Interviewer: The target is a DUF503 domain-containing protein from Dolosicoccus paucivorans: MSYVIVTAYEVELYFFESHHLKDKRRVLKSLIQRGRQRFGLSISEVDHLDHWQTGTIGLAIVSNSDSHNERIIDRFLKAIEEWYPVEITKLSRY

The starting binder is a nanobody: QVQLVESGGGLVQPGRSLRLSCAASGYNLAEYHVAWYRQAPGKQRELVASIRLVKGNNYADSVKGRFTISRDNGKNTVYLQMNSLKPEDTAVYYCNVPHSDYWGQGTQVTVSS

How does it sit?

Designer: Mainly along a target strand. All structures and outcomes here come from computation, not experiment. Numbering is sequential along each chain, with no antibody scheme.

In CDR1, binder E31 and H33 form backbone hydrogen bonds with target L91 and T89. Binder E31 also bonds to target S92, binder Y32 to target K90, and binder H33 to target E87. In CDR2, L53 lies against target I88, T89 and K90, while V54 and K55 reach a neighbouring helix. In CDR3, H99 touches target Y14 and bonds to target E87. This design is our initial template, the running best on which each round builds.

Interviewer: What do the replacements E31D and K55G do?

Designer: They give a far poorer predicted binder, with no reliable placement. Aspartate shortens the side chain beside target K90, L91 and S92, and glycine removes the one resting against target E81. Either could be responsible.

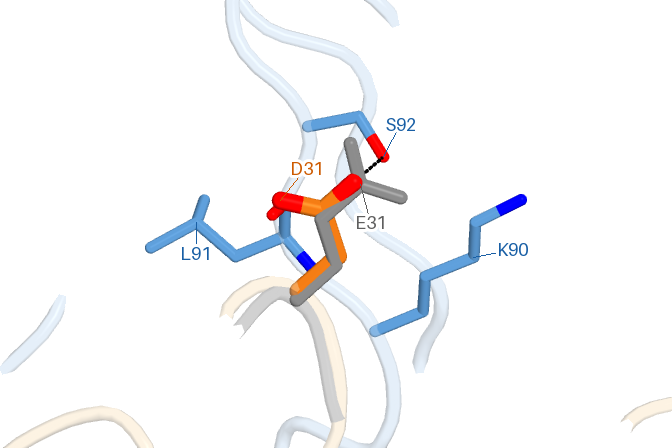
Binder E31D beside target K90, L91 and S92, with the old side chain gray, the new one orange and target residues blue. Each close-up shows one of several predicted models, with close polar atoms joined by dashes; the text follows the consensus of the predictions, so the two can differ.

Interviewer: And Y32F with H99D?

Designer: That is a far poorer predicted binder, and its position is uncertain. Phenylalanine lacks the hydroxyl that probably bonds to target K90. Aspartate puts a negative charge where histidine bonded to target E87, so repulsion may contribute.

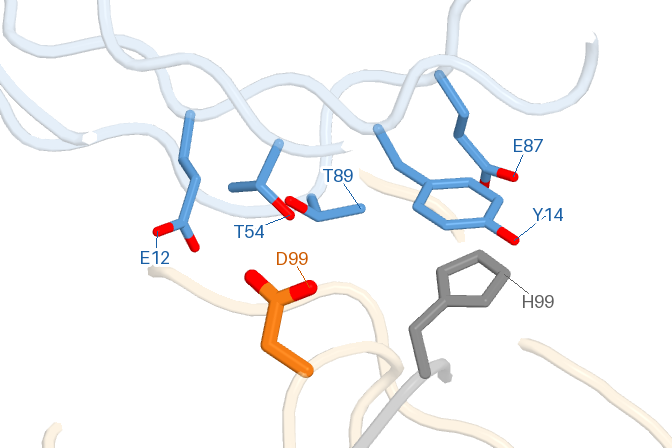
Binder H99D near target Y14, E87 and T89.

Interviewer: How about E31R, L53D and H99L?

Designer: The result is a far poorer predicted binder with no dependable pose. On the template's geometry, arginine would approach the positive target K90, aspartate would put charge where leucine covers the strand, and the new leucine side chain could not hydrogen-bond to target E87.

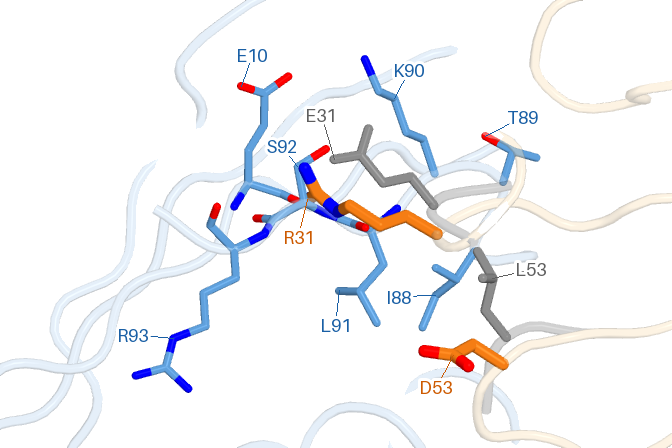
Binder E31R and L53D, laid onto the template's pose, along target I88 through R93.

Interviewer: What comes of L53V and H99P?

Designer: A far poorer predicted binder, which cannot be placed with confidence. Valine has less reach toward target I88, T89 and K90. Proline constrains CDR3 and lacks histidine's polar ring for target E87. Their effects cannot be separated.

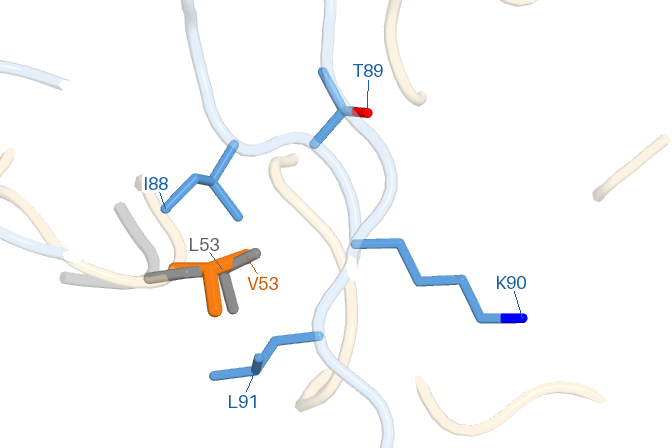
Binder L53V beside target I88, T89, K90 and L91.

Interviewer: What about E31V with Y32G?

Designer: This pair makes a far poorer predicted binder, without a settled pose. Valine's side chain cannot bond to target S92, and glycine removes the ring lying against target K90, possibly loosening CDR1 too.

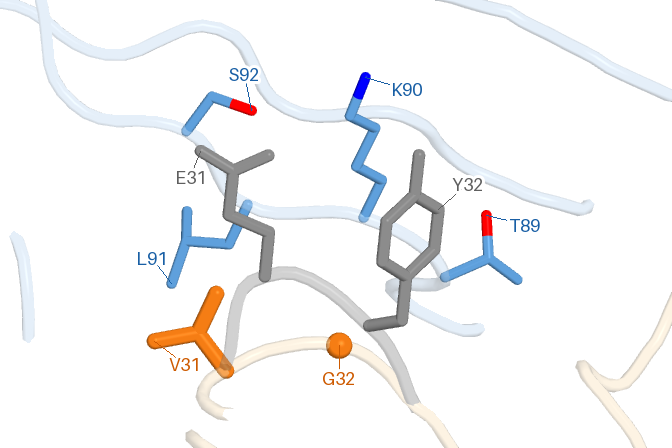
Binder E31V and Y32G, superimposed on the template's pose, beside target T89 through S92.

Interviewer: How do E31L, H33A and H99Y fare?

Designer: They yield a comparable predicted binder, so the template stays. Binder L31 and A33 keep the backbone bonds to the strand but lose the hydrogen bonds to target S92 and E87. Binder Y99 keeps histidine's contacts and also lies against target E87 and T89. Its broader contact may offset those losses.

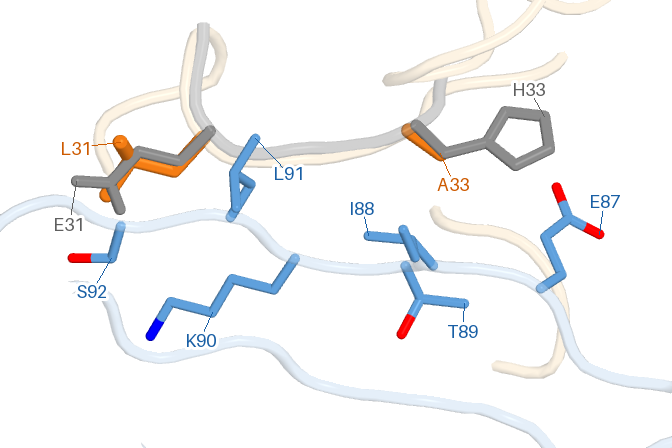
Binder E31L and H33A along target E87 through S92.

Interviewer: And E31Q plus L53Q?

Designer: The variant is a far poorer predicted binder, with no trustworthy placement. One glutamine removes a negative charge near target K90. The other puts a polar amide where leucine meets target I88, a spot that may prefer hydrocarbon.

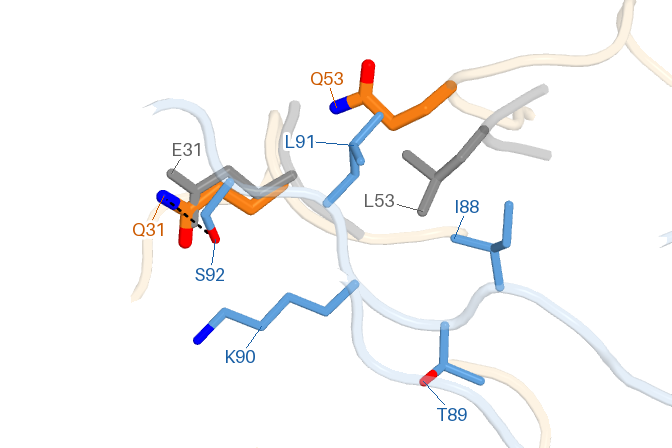
Binder E31Q and L53Q beside target I88 through S92.

Interviewer: What happens with L53D and H99K?

Designer: They produce a far poorer predicted binder whose pose is unresolved. Lysine might seem suited to target E87, but it gives up the ring against target Y14. Aspartate may be costly to bury where leucine covered the strand.

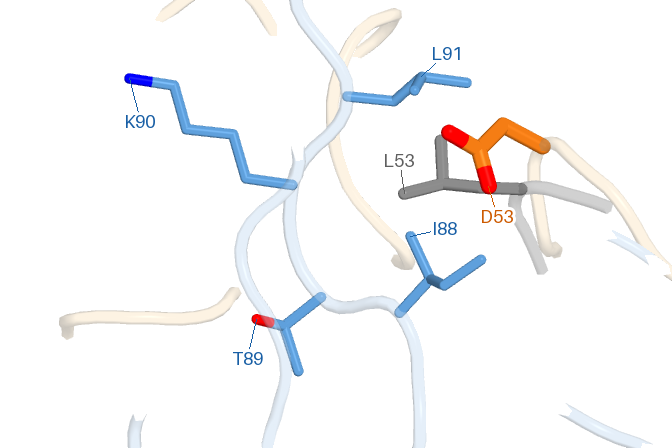
Binder L53D, overlaid on the template's pose, near target I88 through L91.

Interviewer: How does a round with V54Q and H99D go?

Designer: It gives a far poorer predicted binder, lacking a reliable pose. Binder V54 nestles against target L77, K78 and I88, where a longer, polar glutamine may fit badly. Aspartate again risks repelling target E87.

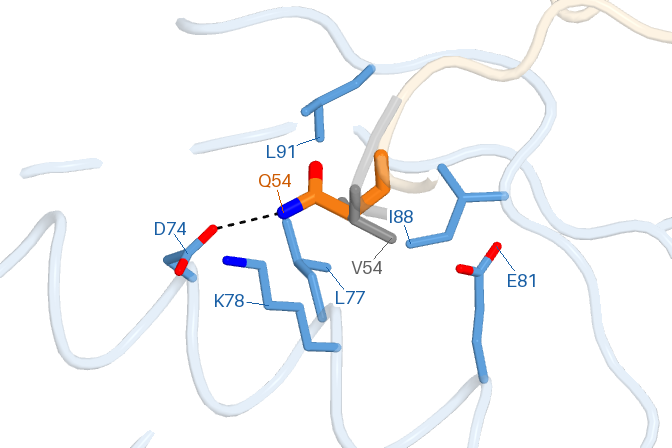
Binder V54Q among target L77, K78, E81 and I88.

Interviewer: What about Y32Q and V54I?

Designer: Together they make a far poorer predicted binder, with no clear placement. Glutamine removes the aromatic surface against target K90, and isoleucine may crowd target L77 and K78. Neither is tested alone.

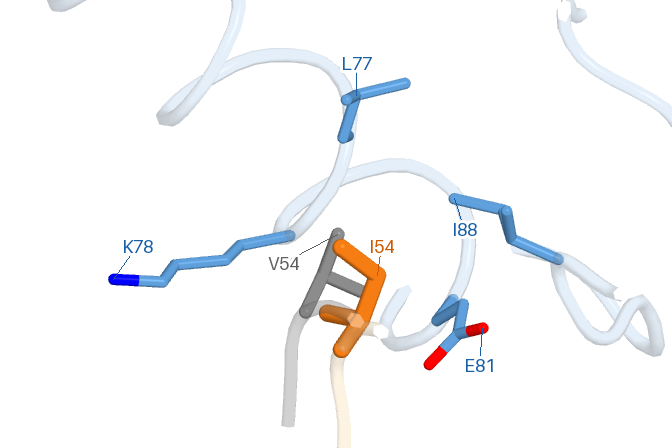
Binder V54I beside target L77, K78, E81 and I88.

Interviewer: And E31N with H33L?

Designer: This is a better predicted binder, and both replacements enter the template. Binder N31 keeps the backbone bond to target L91 but loses contact with target K90 and S92. Binder L33 gives up the hydrogen bond to target E87, yet rests against both that residue and target T89, with its backbone bond intact. Binder K55 also gains contact with target E82. Leucine's cover of the strand may explain the gain, though the round does not isolate it.

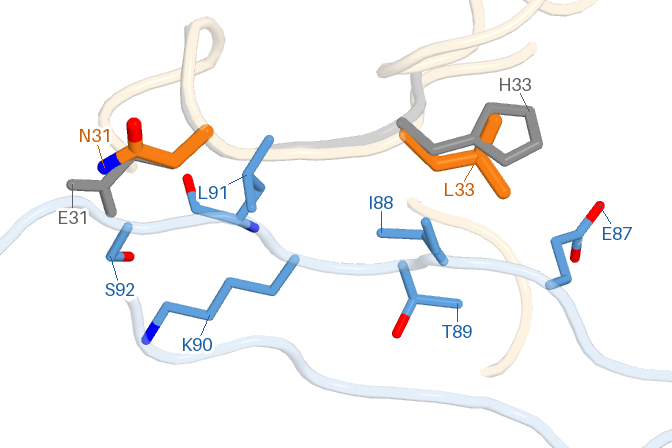
Binder E31N and H33L along target E87 through S92.

Interviewer: What do N31D, Y32R and K55Y do?

Designer: They give a poorer predicted binder and are dropped. Binder D31 regains a bond to target S92, and binder L53 now touches target L91. Binder R32 forms a salt bridge with target E12 but brings positive charge close to target K90, where tyrosine was neutral. Binder Y55 leans on target K78, losing lysine's contacts with target E81 and E82, including a bond to the former's backbone. Those costs may outweigh the additions.

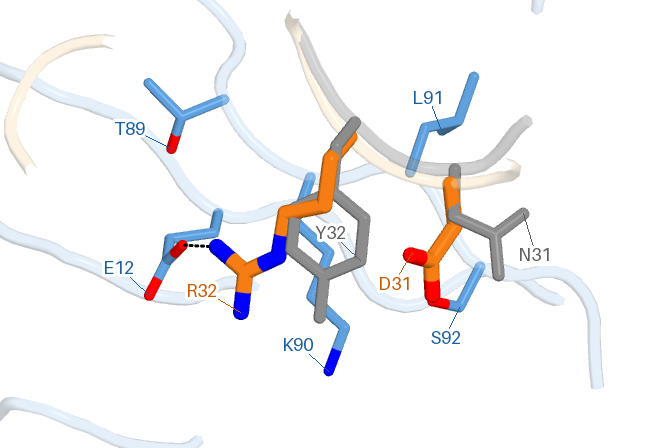
Binder N31D and Y32R near target E12, K90, L91 and S92.

Interviewer: How about K55S and H99Y?

Designer: The pair makes a better predicted binder and becomes the template. Binder S55 hydrogen-bonds to target E81, giving up lysine's broader contact. Binder Y99 keeps the contact with target Y14 and the bond to target E87, while spreading over target E87 and T89. Elsewhere, binder L53 gains target L91 and binder V54 loses target I88. The larger ring plausibly helps, but serine may contribute too.

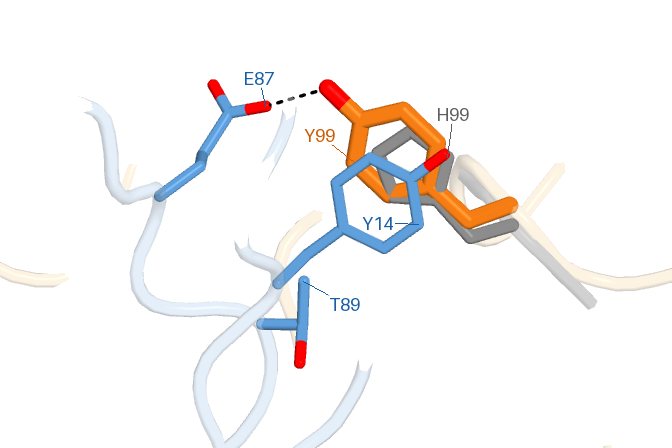
Binder H99Y beside target Y14, E87 and T89.

Interviewer: What follows from A30G, N31E and G56S?

Designer: A better predicted binder, so all three carry forward. The restored binder E31 keeps the backbone bond to target L91 and recovers its contact and hydrogen bond with target S92. Binder positions 30 and 56 make no lasting target contact before or after, so any contribution from them is presumably indirect.

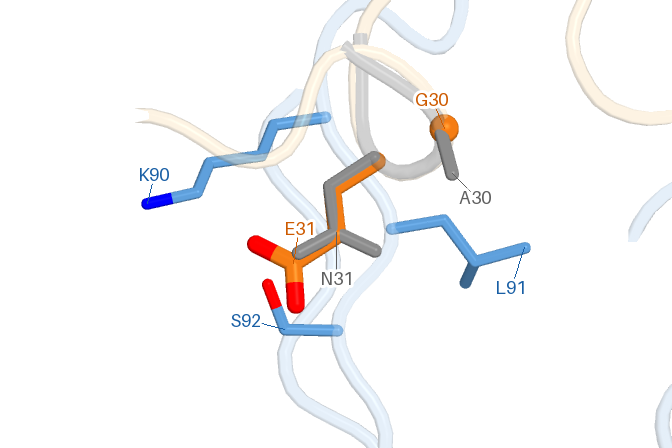
Binder N31E and A30G with target K90, L91 and S92.

Interviewer: And N28T with R52K?

Designer: That is an about equally good predicted binder, leaving the template unchanged. Binder R52 only grazes target E81 and E87, whereas lysine forms salt bridges with both. Binder position 28 has no steady partner either way. The contacts do not explain why nothing is gained.

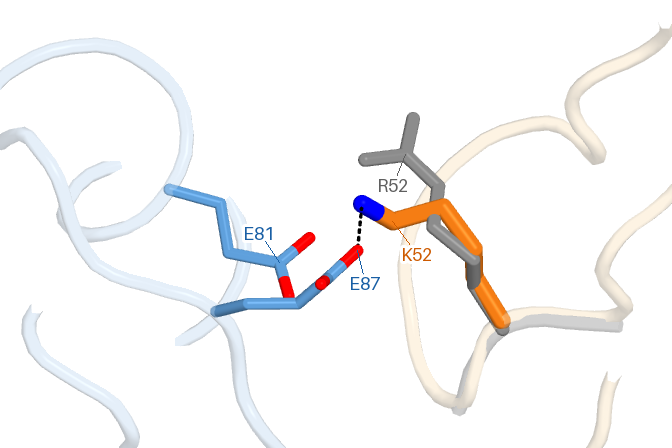
Binder R52K with target E81 and E87.

Interviewer: How do L33R, R52Y and V54T fare?

Designer: They make a far poorer predicted binder with no credible pose, so none is kept. Arginine puts a long, charged chain where leucine covers target E87 and T89. Tyrosine removes a positive charge near target E81 and E87, and threonine adds polarity against target L77. Any of these could hurt.

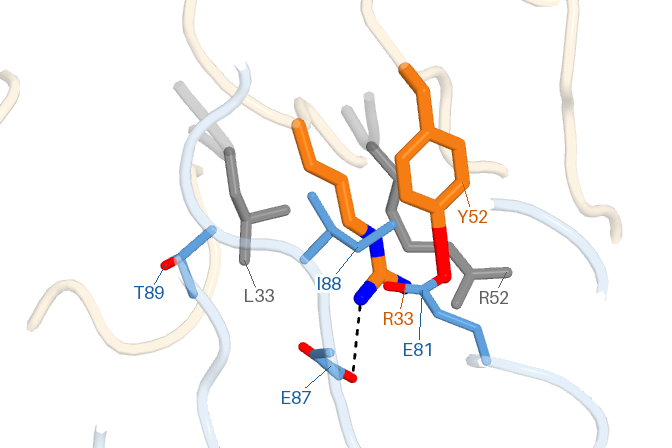
Binder L33R and R52Y near target E81, E87, I88 and T89.

Interviewer: What about N28T, V34I and R52K?

Designer: The variant is neither a clearly better nor a clearly poorer predicted binder, and the template stands. Binder K52 turns a glancing contact into a salt bridge with target E87, again without evident benefit. Binder positions 28 and 34 make no consistent target contact before or after.

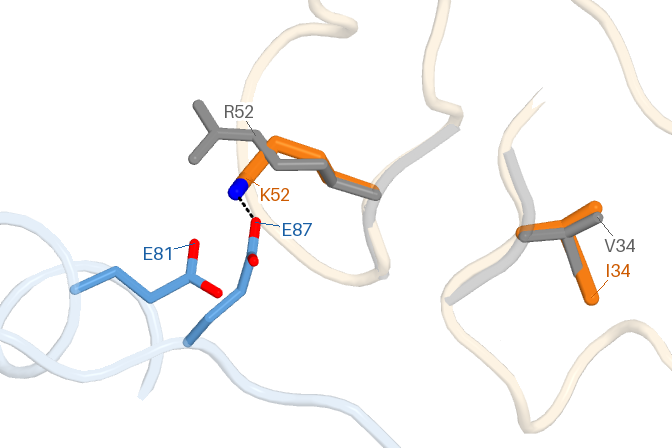
Binder R52K and V34I with target E81 and E87.

Interviewer: Which design is best overall?

Designer: The template carrying A30G, H33L, K55S, G56S and H99Y, with E31 restored. It is a far better predicted binder than the start, with a confidently modelled interface.

Its sequence is: QVQLVESGGGLVQPGRSLRLSCAASGYNLGEYLVAWYRQAPGKQRELVASIRLVSSNNYADSVKGRFTISRDNGKNTVYLQMNSLKPEDTAVYYCNVPYSDYWGQGTQVTVSS

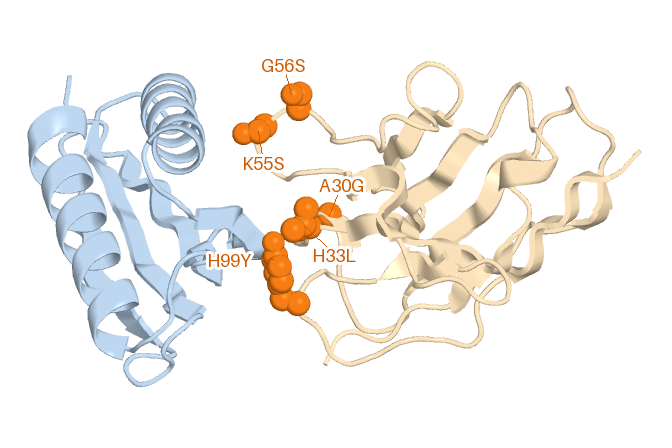
The whole final complex, with the target pale blue, the binder pale orange and side chains that differ from the start as orange spheres.

Interviewer: So what does this target want from a binder?

Designer: The predictions favor backbone pairing from binder positions 31 and 33 to target L91 and T89, with side chains covering that strand. They favor glutamate at binder 31 to bond to target S92, tyrosine at 32 against target K90, and leucines at 33 and 53 over target E87 through K90. At binder 99, tyrosine offers both a broad ring by target Y14 and a hydrogen bond to target E87. Toward the helix, they favor a compact, nonpolar valine at binder 54 and a residue at 55, such as serine, that bonds to target E81.

They discourage replacing binder Y32, L53 or V54, or putting an acid at 99. Every such variant is a poorer predicted binder, although each carries other replacements, so individual blame is uncertain. Extra salt bridges from binder 52 bring no evident gain, which suggests that close cover of the strand matters more here than added charge pairs.